User: The target is an ABM domain-containing protein from Enterobacterales. Where does this antibody Fv sit on it?

Target: MHSLINVIAYITAKPGHETIVERALKVAEQAVQAEAGCQSYVLTQDIQQPRRYVMLECWSSQDALDTHMQQPPFKTLLAEIDGLAELEVVVTKTLAE

Starting Fv: VH: QVQLQESGPGLVKPSETLSLTCTVSGFSIKGHNWHWVRQAPGKGLEWLGVILSSSFAMYNTPFTSRLTISVDTSKNQFSLKLSSVTAADTAVYYCARIFGGYFAHWGQGTLVTVSS VL: EIVLTQSPDFQSVTPKEKVTITCRASQSIDDKLHWYQQKPDQSPKLLIKHASELLSGIPSRFSGSGSGTDFTLTINSLEAEDAATYYCQQSFELPITFGQGTKLEIK

Structure prediction before any mutation:
Amino acid sequence: MHSLINVIAYITAKPGHETIVERALKVAEQAVQAEAGCQSYVLTQDIQQPRRYVMLECWSSQDALDTHMQQPPFKTLLAEIDGLAELEVVVTKTLAE
Amino acid sequence: QVQLQESGPGLVKPSETLSLTCTVSGFSIKGHNWHWVRQAPGKGLEWLGVILSSSFAMYNTPFTSRLTISVDTSKNQFSLKLSSVTAADTAVYYCARIFGGYFAHWGQGTLVTVSS
Amino acid sequence: EIVLTQSPDFQSVTPKEKVTITCRASQSIDDKLHWYQQKPDQSPKLLIKHASELLSGIPSRFSGSGSGTDFTLTINSLEAEDAATYYCQQSFELPITFGQGTKLEIK
């Protein structure tokens, strides 16, 4: 049935840029909810590293994730945080028992 | 002081792969986003793509099937590979760093000619 | 993709004249527009960031204005060293795009 695709996106704001980065991430969080194949898209913050944000994502397929990365909410987010935050992305599939 | 320097072959045959390396000095490559921009002779600037971290890149639409940007943190370098080149890929290639939306640092550029 | 259209493509100019170069975006990009000067065989040089912020070390004869879709670069009293090609660039949304360029030559 499904090749659900999980994404863990780590976004670490550089010192002094936290407010801009958090605001941009919140805008993306809201805008992405309506995208086809978006199962979840939730902005979280590392409790012990407050400048580190984590977007927890689940997509119905690799194709849905690929399409998302070509949509304006993601492209605007990347342009806005470029040079203001460090980004690291991990894409996983759910392991079966 | 941040310095960027492109290196690689200046001549590439059609249908082959163009390969360039940008060496970053005076600054750690880790934790920053690195861009490639090109300029065909007598033409304007064309953005090719960015590597956003060691594991994630975004490419301009015309190049999504042919372009790979990668980073080697141990060498403080990032690289460009453009496959299946034609004469239209003849250009000066720049590596660059963005800050706050604008390109604050540019390499000096390297001309790559695609010719038989 | 956001298209930036510059005007004019080319202008031959007498020293001391005022020069105006425009850049029009295909959609609103707020103030996320930047201007570069490029001389032959050189890398682009940033002049103005965020539509109107003149970089340190750039002569005060250069100024930028605009927001949304319409932007202007002005050189108030052109000097011979200002002969170059000028580009606008947006950073509102990937892909990063440049205007096609405006070449200024000394008459």
């Amino acid at each position: 049935m499904h090749s659900l695709i999980n994404v863990i996106a780590y976004i670490t704001a550089k010192p002094g840029h936290e407010t801009i980065v958090e605001r941009a991430l919140k805008v993306a969080e809201q805008a992405v909810q309506a995208e086809a194949g978006c199962q979840s898209y939730v902005l979280t913050q590392d409790i012990q590293q407050p400048r580190r944000y984590v977007m927890l994502e689940c997509w119905s397929s690799q194709d849905a994730l690929d399409t998302h990365m070509q949509q304006p909410p993601f492209k605007t987010l990347l342009a806005e945080i470029d040079g203001l935050a460090e980004l690291e992305v991990v894409v996983t599939k759910t392991l079966a028992e | 002081q941040v310095q960027l320097q492109e290196s690689g072959p200046g001549l590439v045959k059609p249908s082959e792969t163009l390969s360039l390396t940008c060496t970053v000095s005076g600054f750690s490559i880790k934790g920053h986003n690195w861009h490639w921009v090109r300029q065909a002779p007598g033409k304007g600037l064309e953005w090719l793509g960015v590597i956003l971290s060691s594991s994630f890149a975004m490419y301009n639409t015309p190049f999504t099937s042919r372009l790979t940007i990668s980073v080697d943190t141990s060498k403080n370098q990032f690289s460009l590979k453009l496959s299946s080149v034609t004469a239209a890929d003849t250009a000066v290639y720049y590596c660059a760093r963005i800050f706050g939306g604008y390109f604050a640092h540019w390499g000096q550029g390297t001309l790559v000619t695609v010719s038989s | 993709e956001i298209v930036l259209t510059q005007s004019p493509d080319f202008q031959s100019v007498t020293p001391k004249e005022k020069v105006t170069i425009t850049c029009r975006a295909s959609q609103s990009i707020d103030d996320k527009l930047h201007w570069y000067q490029q001389k032959p065989d050189q890398s682009p040089k940033l002049l103005i960031k965020h539509a109107s912020e003149l970089l340190s070390g750039i002569p005060s004869r250069f100024s930028g204005s605009g927001s949304g879709t319409d932007f202007t670069l002005t050189i108030n009293s052109l000097e011979a060293e200002d002969a170059a090609t000028y580009y606008c660039q947006q950073s509102f949304e990937l892909p990063i795009t440049f205007g096609q360029g405006t070449k200024l030559e000394i008459k």

Advisor: The site spans a helical stretch, the following loop and strand, and a separate loop carrying K14. All structures and binding outcomes here are computed, not measured. H: and L: mark the antibody's heavy and light chains, and unprefixed residues belong to the target. Numbering is sequential along each chain.

User: What does H:F56Y do?

Advisor: It is expected to hurt badly. In CDR-H2, H:F56 rests against M69, F74, L87 and V89. With tyrosine, the complex cannot be modelled reliably, perhaps because the added hydroxyl fits poorly in that hydrophobic patch.

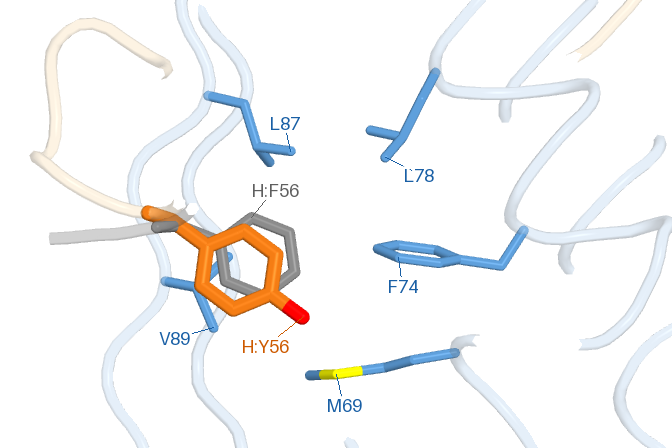
H:F56Y near M69, F74, L78, L87 and V89, with the old side chain gray, the new one orange and target residues blue. Throughout, dashed lines are the polar contacts of just the one model drawn; the description keeps to bonds found in a majority of the models.

User: What about H:F56L/L:F92K?

Advisor: This design comes out ahead in the prediction and becomes the best design so far. In CDR-L3, L:F92 only grazes T76 and A79, whereas lysine forms a salt bridge with E80. H:L56 keeps just the M69 contact, and H:S54 gains a backbone-to-backbone hydrogen bond with L87. The new bonds plausibly outweigh the lost packing, which includes H:L52 against L87 and L:E93 against K75, but neither mutation can be credited alone.

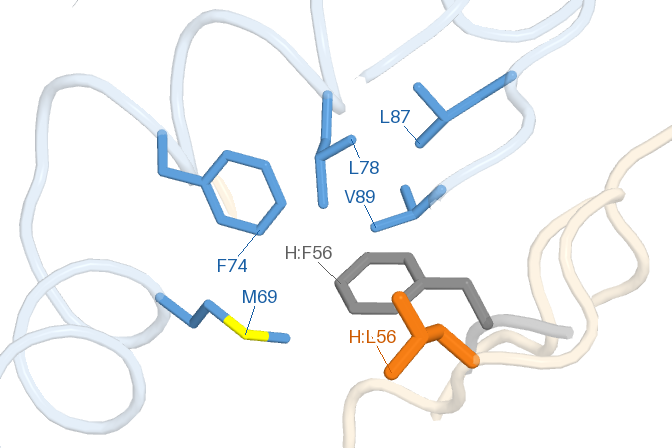
H:F56L near M69, F74, L78, L87 and V89.

User: How does H:R97G/L:L94N fare?

Advisor: The calculation strongly disfavors it and finds no dependable arrangement. Glycine removes a CDR-H3 positive charge close to K14 but may loosen the loop. Asparagine replaces a CDR-L3 leucine that lies against K75 and L78, probably sacrificing hydrophobic contact. Either could be responsible.

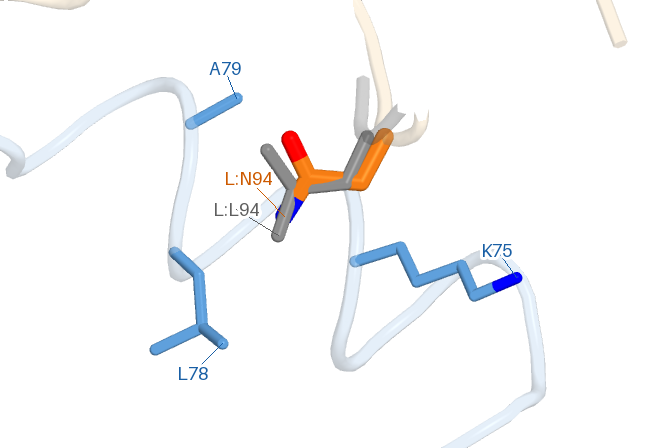
L:L94N laid onto the earlier design's pose, beside K75, L78 and A79.

User: And H:S54G/H:L56K?

Advisor: It comes out behind in the prediction. Glycine keeps the backbone bond to L87 but loses serine's contact with E88. Lysine still touches M69, as leucine does, though its charge may suit that nonpolar neighbor less well.

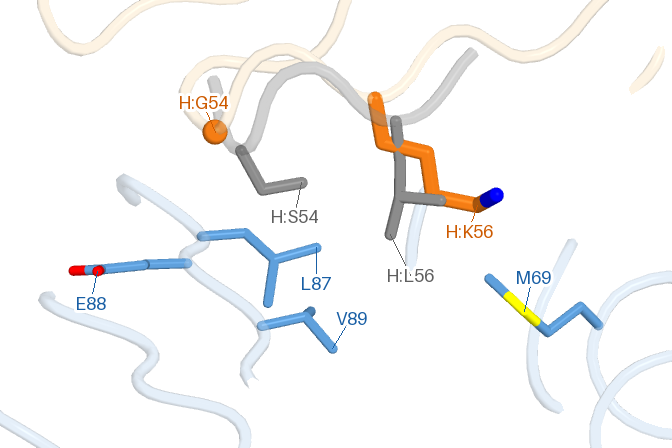
H:S54G/H:L56K near M69, L87, E88 and V89.

User: What happens with H:I98N?

Advisor: This mutation is expected to hurt. Both side chains press against D82 from CDR-H3, so that contact does not explain it. Elsewhere, H:S54 loses its backbone bond to L87, suggesting a shift that reaches CDR-H2.

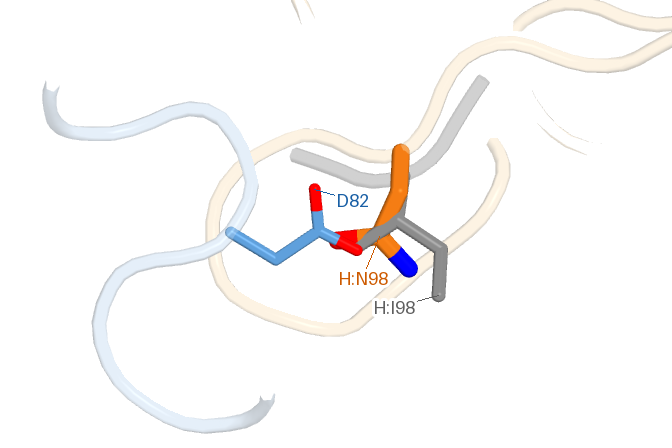
H:I98N beside D82.

User: What about H:N33V?

Advisor: It falls far behind in the prediction. In CDR-H1, H:N33 hydrogen-bonds to D82. Valine touches D82 and L87, but its side chain cannot supply that bond. H:G31 gains a backbone bond to L87 and H:H32 meets E86, while the bonds from H:H32 to K14 and from H:S53 and H:S54 to L87 disappear. Asparagine seems to keep these loops aligned.

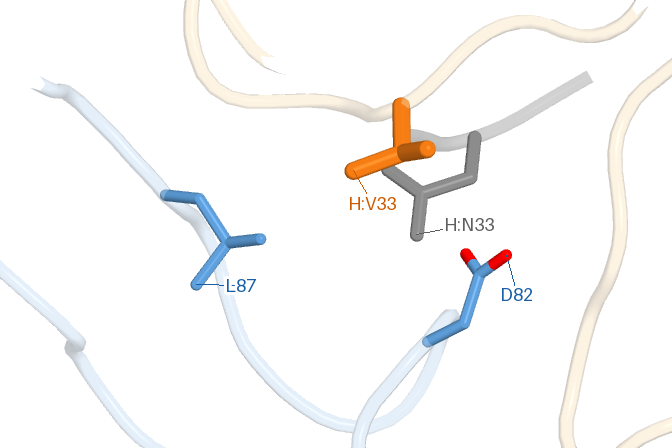
H:N33V beside D82 and L87.

User: How does L:K92P do?

Advisor: It is heavily disfavored by the calculation, with no trustworthy placement of the antibody. Proline cannot make lysine's salt bridge with E80, and its constrained backbone may also distort CDR-L3.

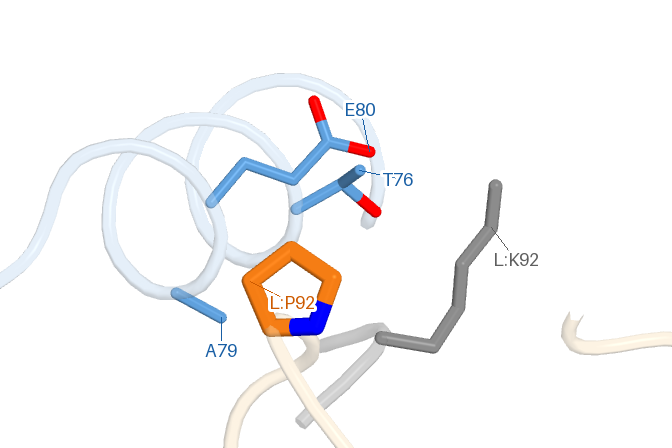
L:K92P laid onto the earlier design's pose, beside T76, A79 and E80.

User: And L:K92L/L:L94R?

Advisor: The pair is expected to hurt greatly. It removes the charge that pairs with E80 and puts a charge where leucine meets K75 and L78. Repulsion from K75 is plausible, but the modelled complex is too uncertain to show new contacts.

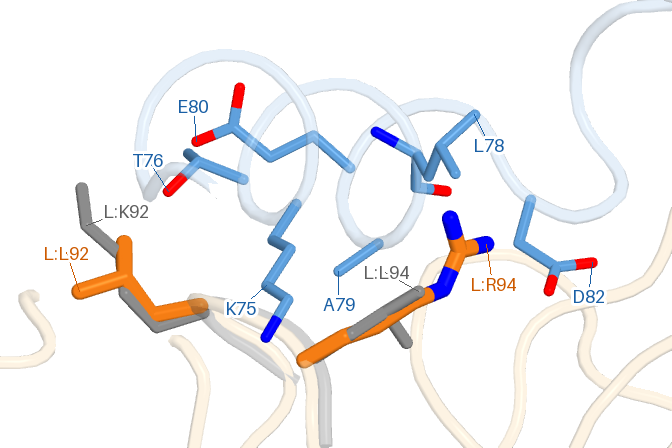
L:K92L/L:L94R laid onto the earlier design's pose, near K75, L78 and E80.

User: What does H:G31R/L:K92V do?

Advisor: This design trails far behind in the prediction and has no reliable pose. In CDR-H1, H:G31 only brushes K14 and E86, and arginine would add bulk and positive charge there. Valine gives up the E80 salt bridge. Their effects cannot be separated.

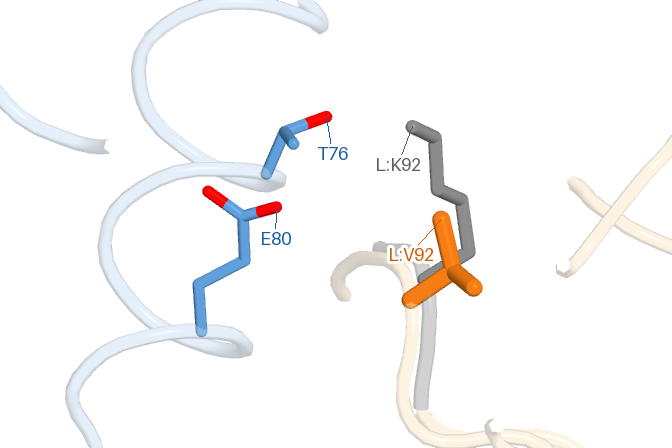
L:K92V beside T76 and E80.

User: What about H:S55G/H:M58F?

Advisor: The calculation favors it, making it the best design so far. In CDR-H2, phenylalanine keeps methionine's contacts with F74 and L78 and also reaches M69, so its ring may cover the hydrophobic surface better. Neither residue at H:55 makes lasting contact, though glycine could help the loop adjust. H:S54 now rests against L87, while L:D30 comes near the like-charged E80.

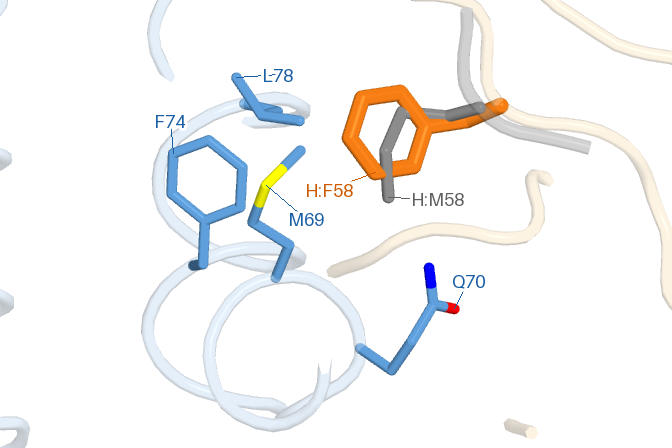
H:M58F near M69, Q70, F74 and L78.

User: How does H:H32D fare?

Advisor: It is expected to help, and it joins the best design so far. By this stage H:H32, in CDR-H1, makes only glancing contact with K14. Aspartate forms a salt bridge with that lysine, which likely explains the gain even though H:F58 loses contact with M69.

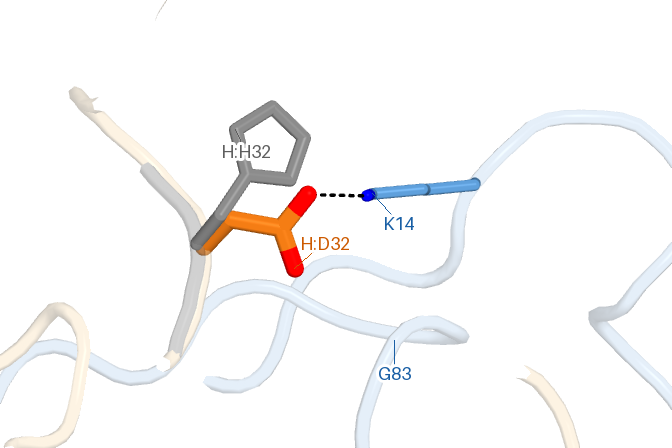
H:H32D beside K14 and G83.

User: And H:I98D/L:K92A?

Advisor: It is strongly disfavored by the calculation, which settles on no convincing complex. Aspartate would put a negative charge where isoleucine touches the acidic D82, and alanine cannot pair with E80. Both may contribute.

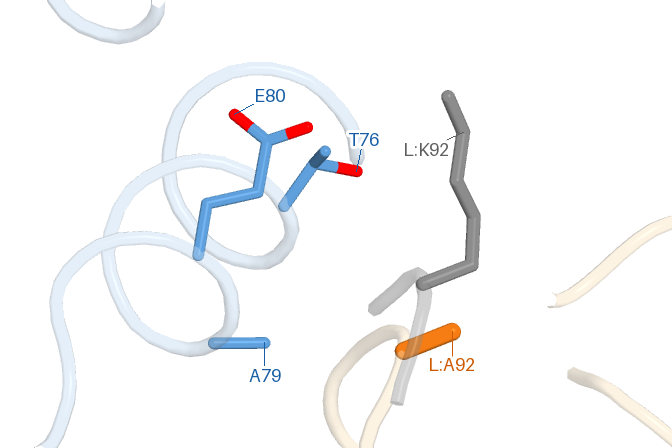
L:K92A beside T76, A79 and E80.

User: What happens with H:S53Y/H:L56V?

Advisor: The prediction puts it far behind. H:S53 hydrogen-bonds to the L87 backbone and H:L56 skims M69 and V89, but neither replacement holds a steady contact. H:S54 also loses its bond and packing with L87, although H:F58 regains M69. Tyrosine may be too bulky for this close approach to the strand.

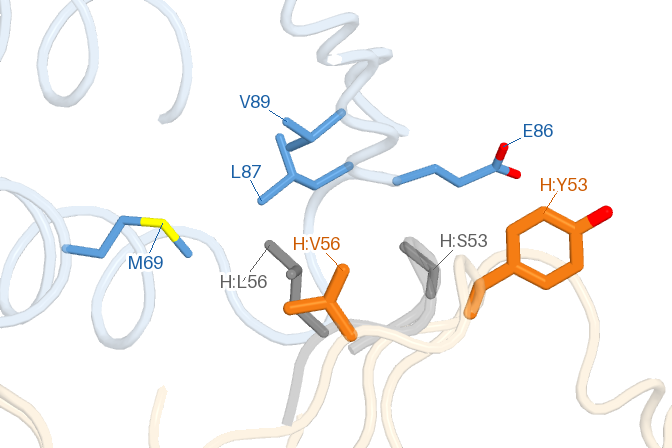
H:S53Y/H:L56V near M69, E86, L87 and V89.

User: What about H:I98T/L:L94E?

Advisor: These mutations are expected to hurt considerably. Threonine keeps the D82 contact and adds a hydrogen bond. Glutamate retains the L78 contact and backbone bond to K75, but loses leucine's packing against K75 and forms no salt bridge. H:L52 moves from L78 to L87, and H:S53 and H:S54 lose their existing L87 bonds. A different bond from H:S54 to L87 and one from H:G31 to K14 apparently fail to compensate.

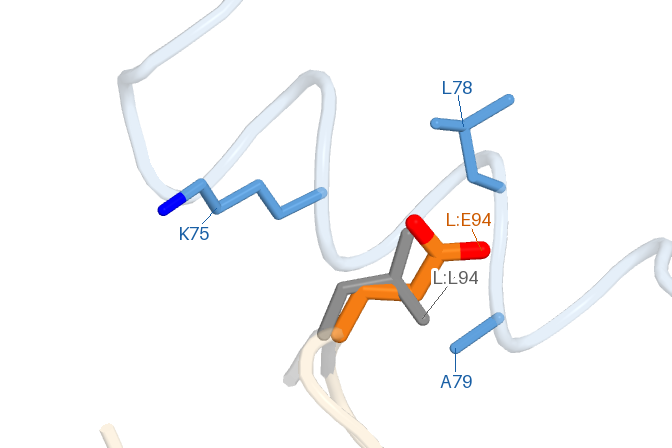
L:L94E beside K75, L78 and A79.

User: How does L:E93Y do?

Advisor: It comes out far behind in the prediction. In CDR-L3, glutamate lies against T76 and hydrogen-bonds to it, whereas tyrosine hardly reaches T76 or A79. L:L94 gains contact with A79 but loses its backbone bond to K75, and both L:K32 and L:K92 lose their hold on E80. Glutamate may therefore help position the light chain along the helix.

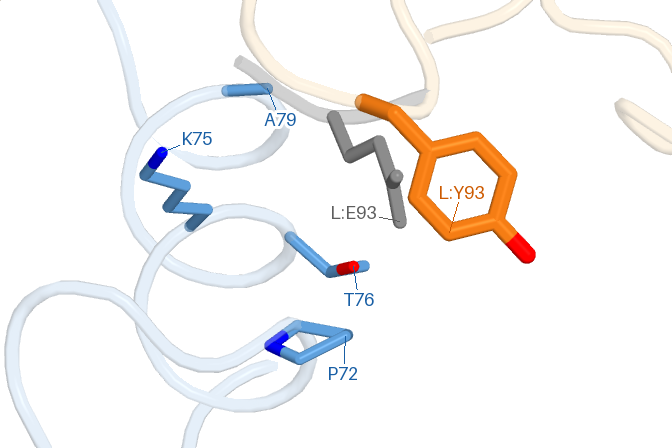
L:E93Y near P72, K75, T76 and A79.

User: Which design is best overall?

Advisor: The one carrying H:H32D/H:S55G/H:F56L/H:M58F/L:F92K. It comes out far ahead of the start in the prediction, with a confidently modelled interface.

Final Fv: VH: QVQLQESGPGLVKPSETLSLTCTVSGFSIKGDNWHWVRQAPGKGLEWLGVILSSGLAFYNTPFTSRLTISVDTSKNQFSLKLSSVTAADTAVYYCARIFGGYFAHWGQGTLVTVSS VL: EIVLTQSPDFQSVTPKEKVTITCRASQSIDDKLHWYQQKPDQSPKLLIKHASELLSGIPSRFSGSGSGTDFTLTINSLEAEDAATYYCQQSKELPITFGQGTKLEIK

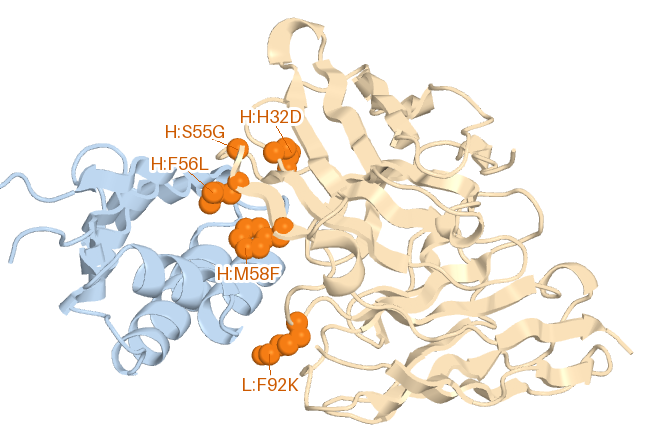
The final complex, with the target pale blue, the binder pale orange and side chains that differ from the start as orange spheres.

User: What does this target want from a binder?

Advisor: The predictions favor complementary charges: aspartate at H:32 for K14 and lysine at L:92 for E80. Around D82, they favor hydrogen bonds from H:N33, H:H35 and the H:G100 backbone, with nonpolar H:I98 alongside and H:F99 against the target's H17, G83 and L84.

Along the helix, they favor hydrophobic H:L52, H:F58 and L:L94 around L78, plus L:E93 bonding to T76. At the strand, small serines at H:53 and H:54 engage the L87 backbone. H:G55, H:L56, H:F58 and L:K92 all arrive in pairs, so their individual benefits are less certain.

The predictions argue against tyrosine at H:56 or L:93, valine at H:33, asparagine at H:98 and proline at L:92. Paired mutations also caution against bulk at H:53, polar or charged residues at L:94, and giving up the E80 salt bridge.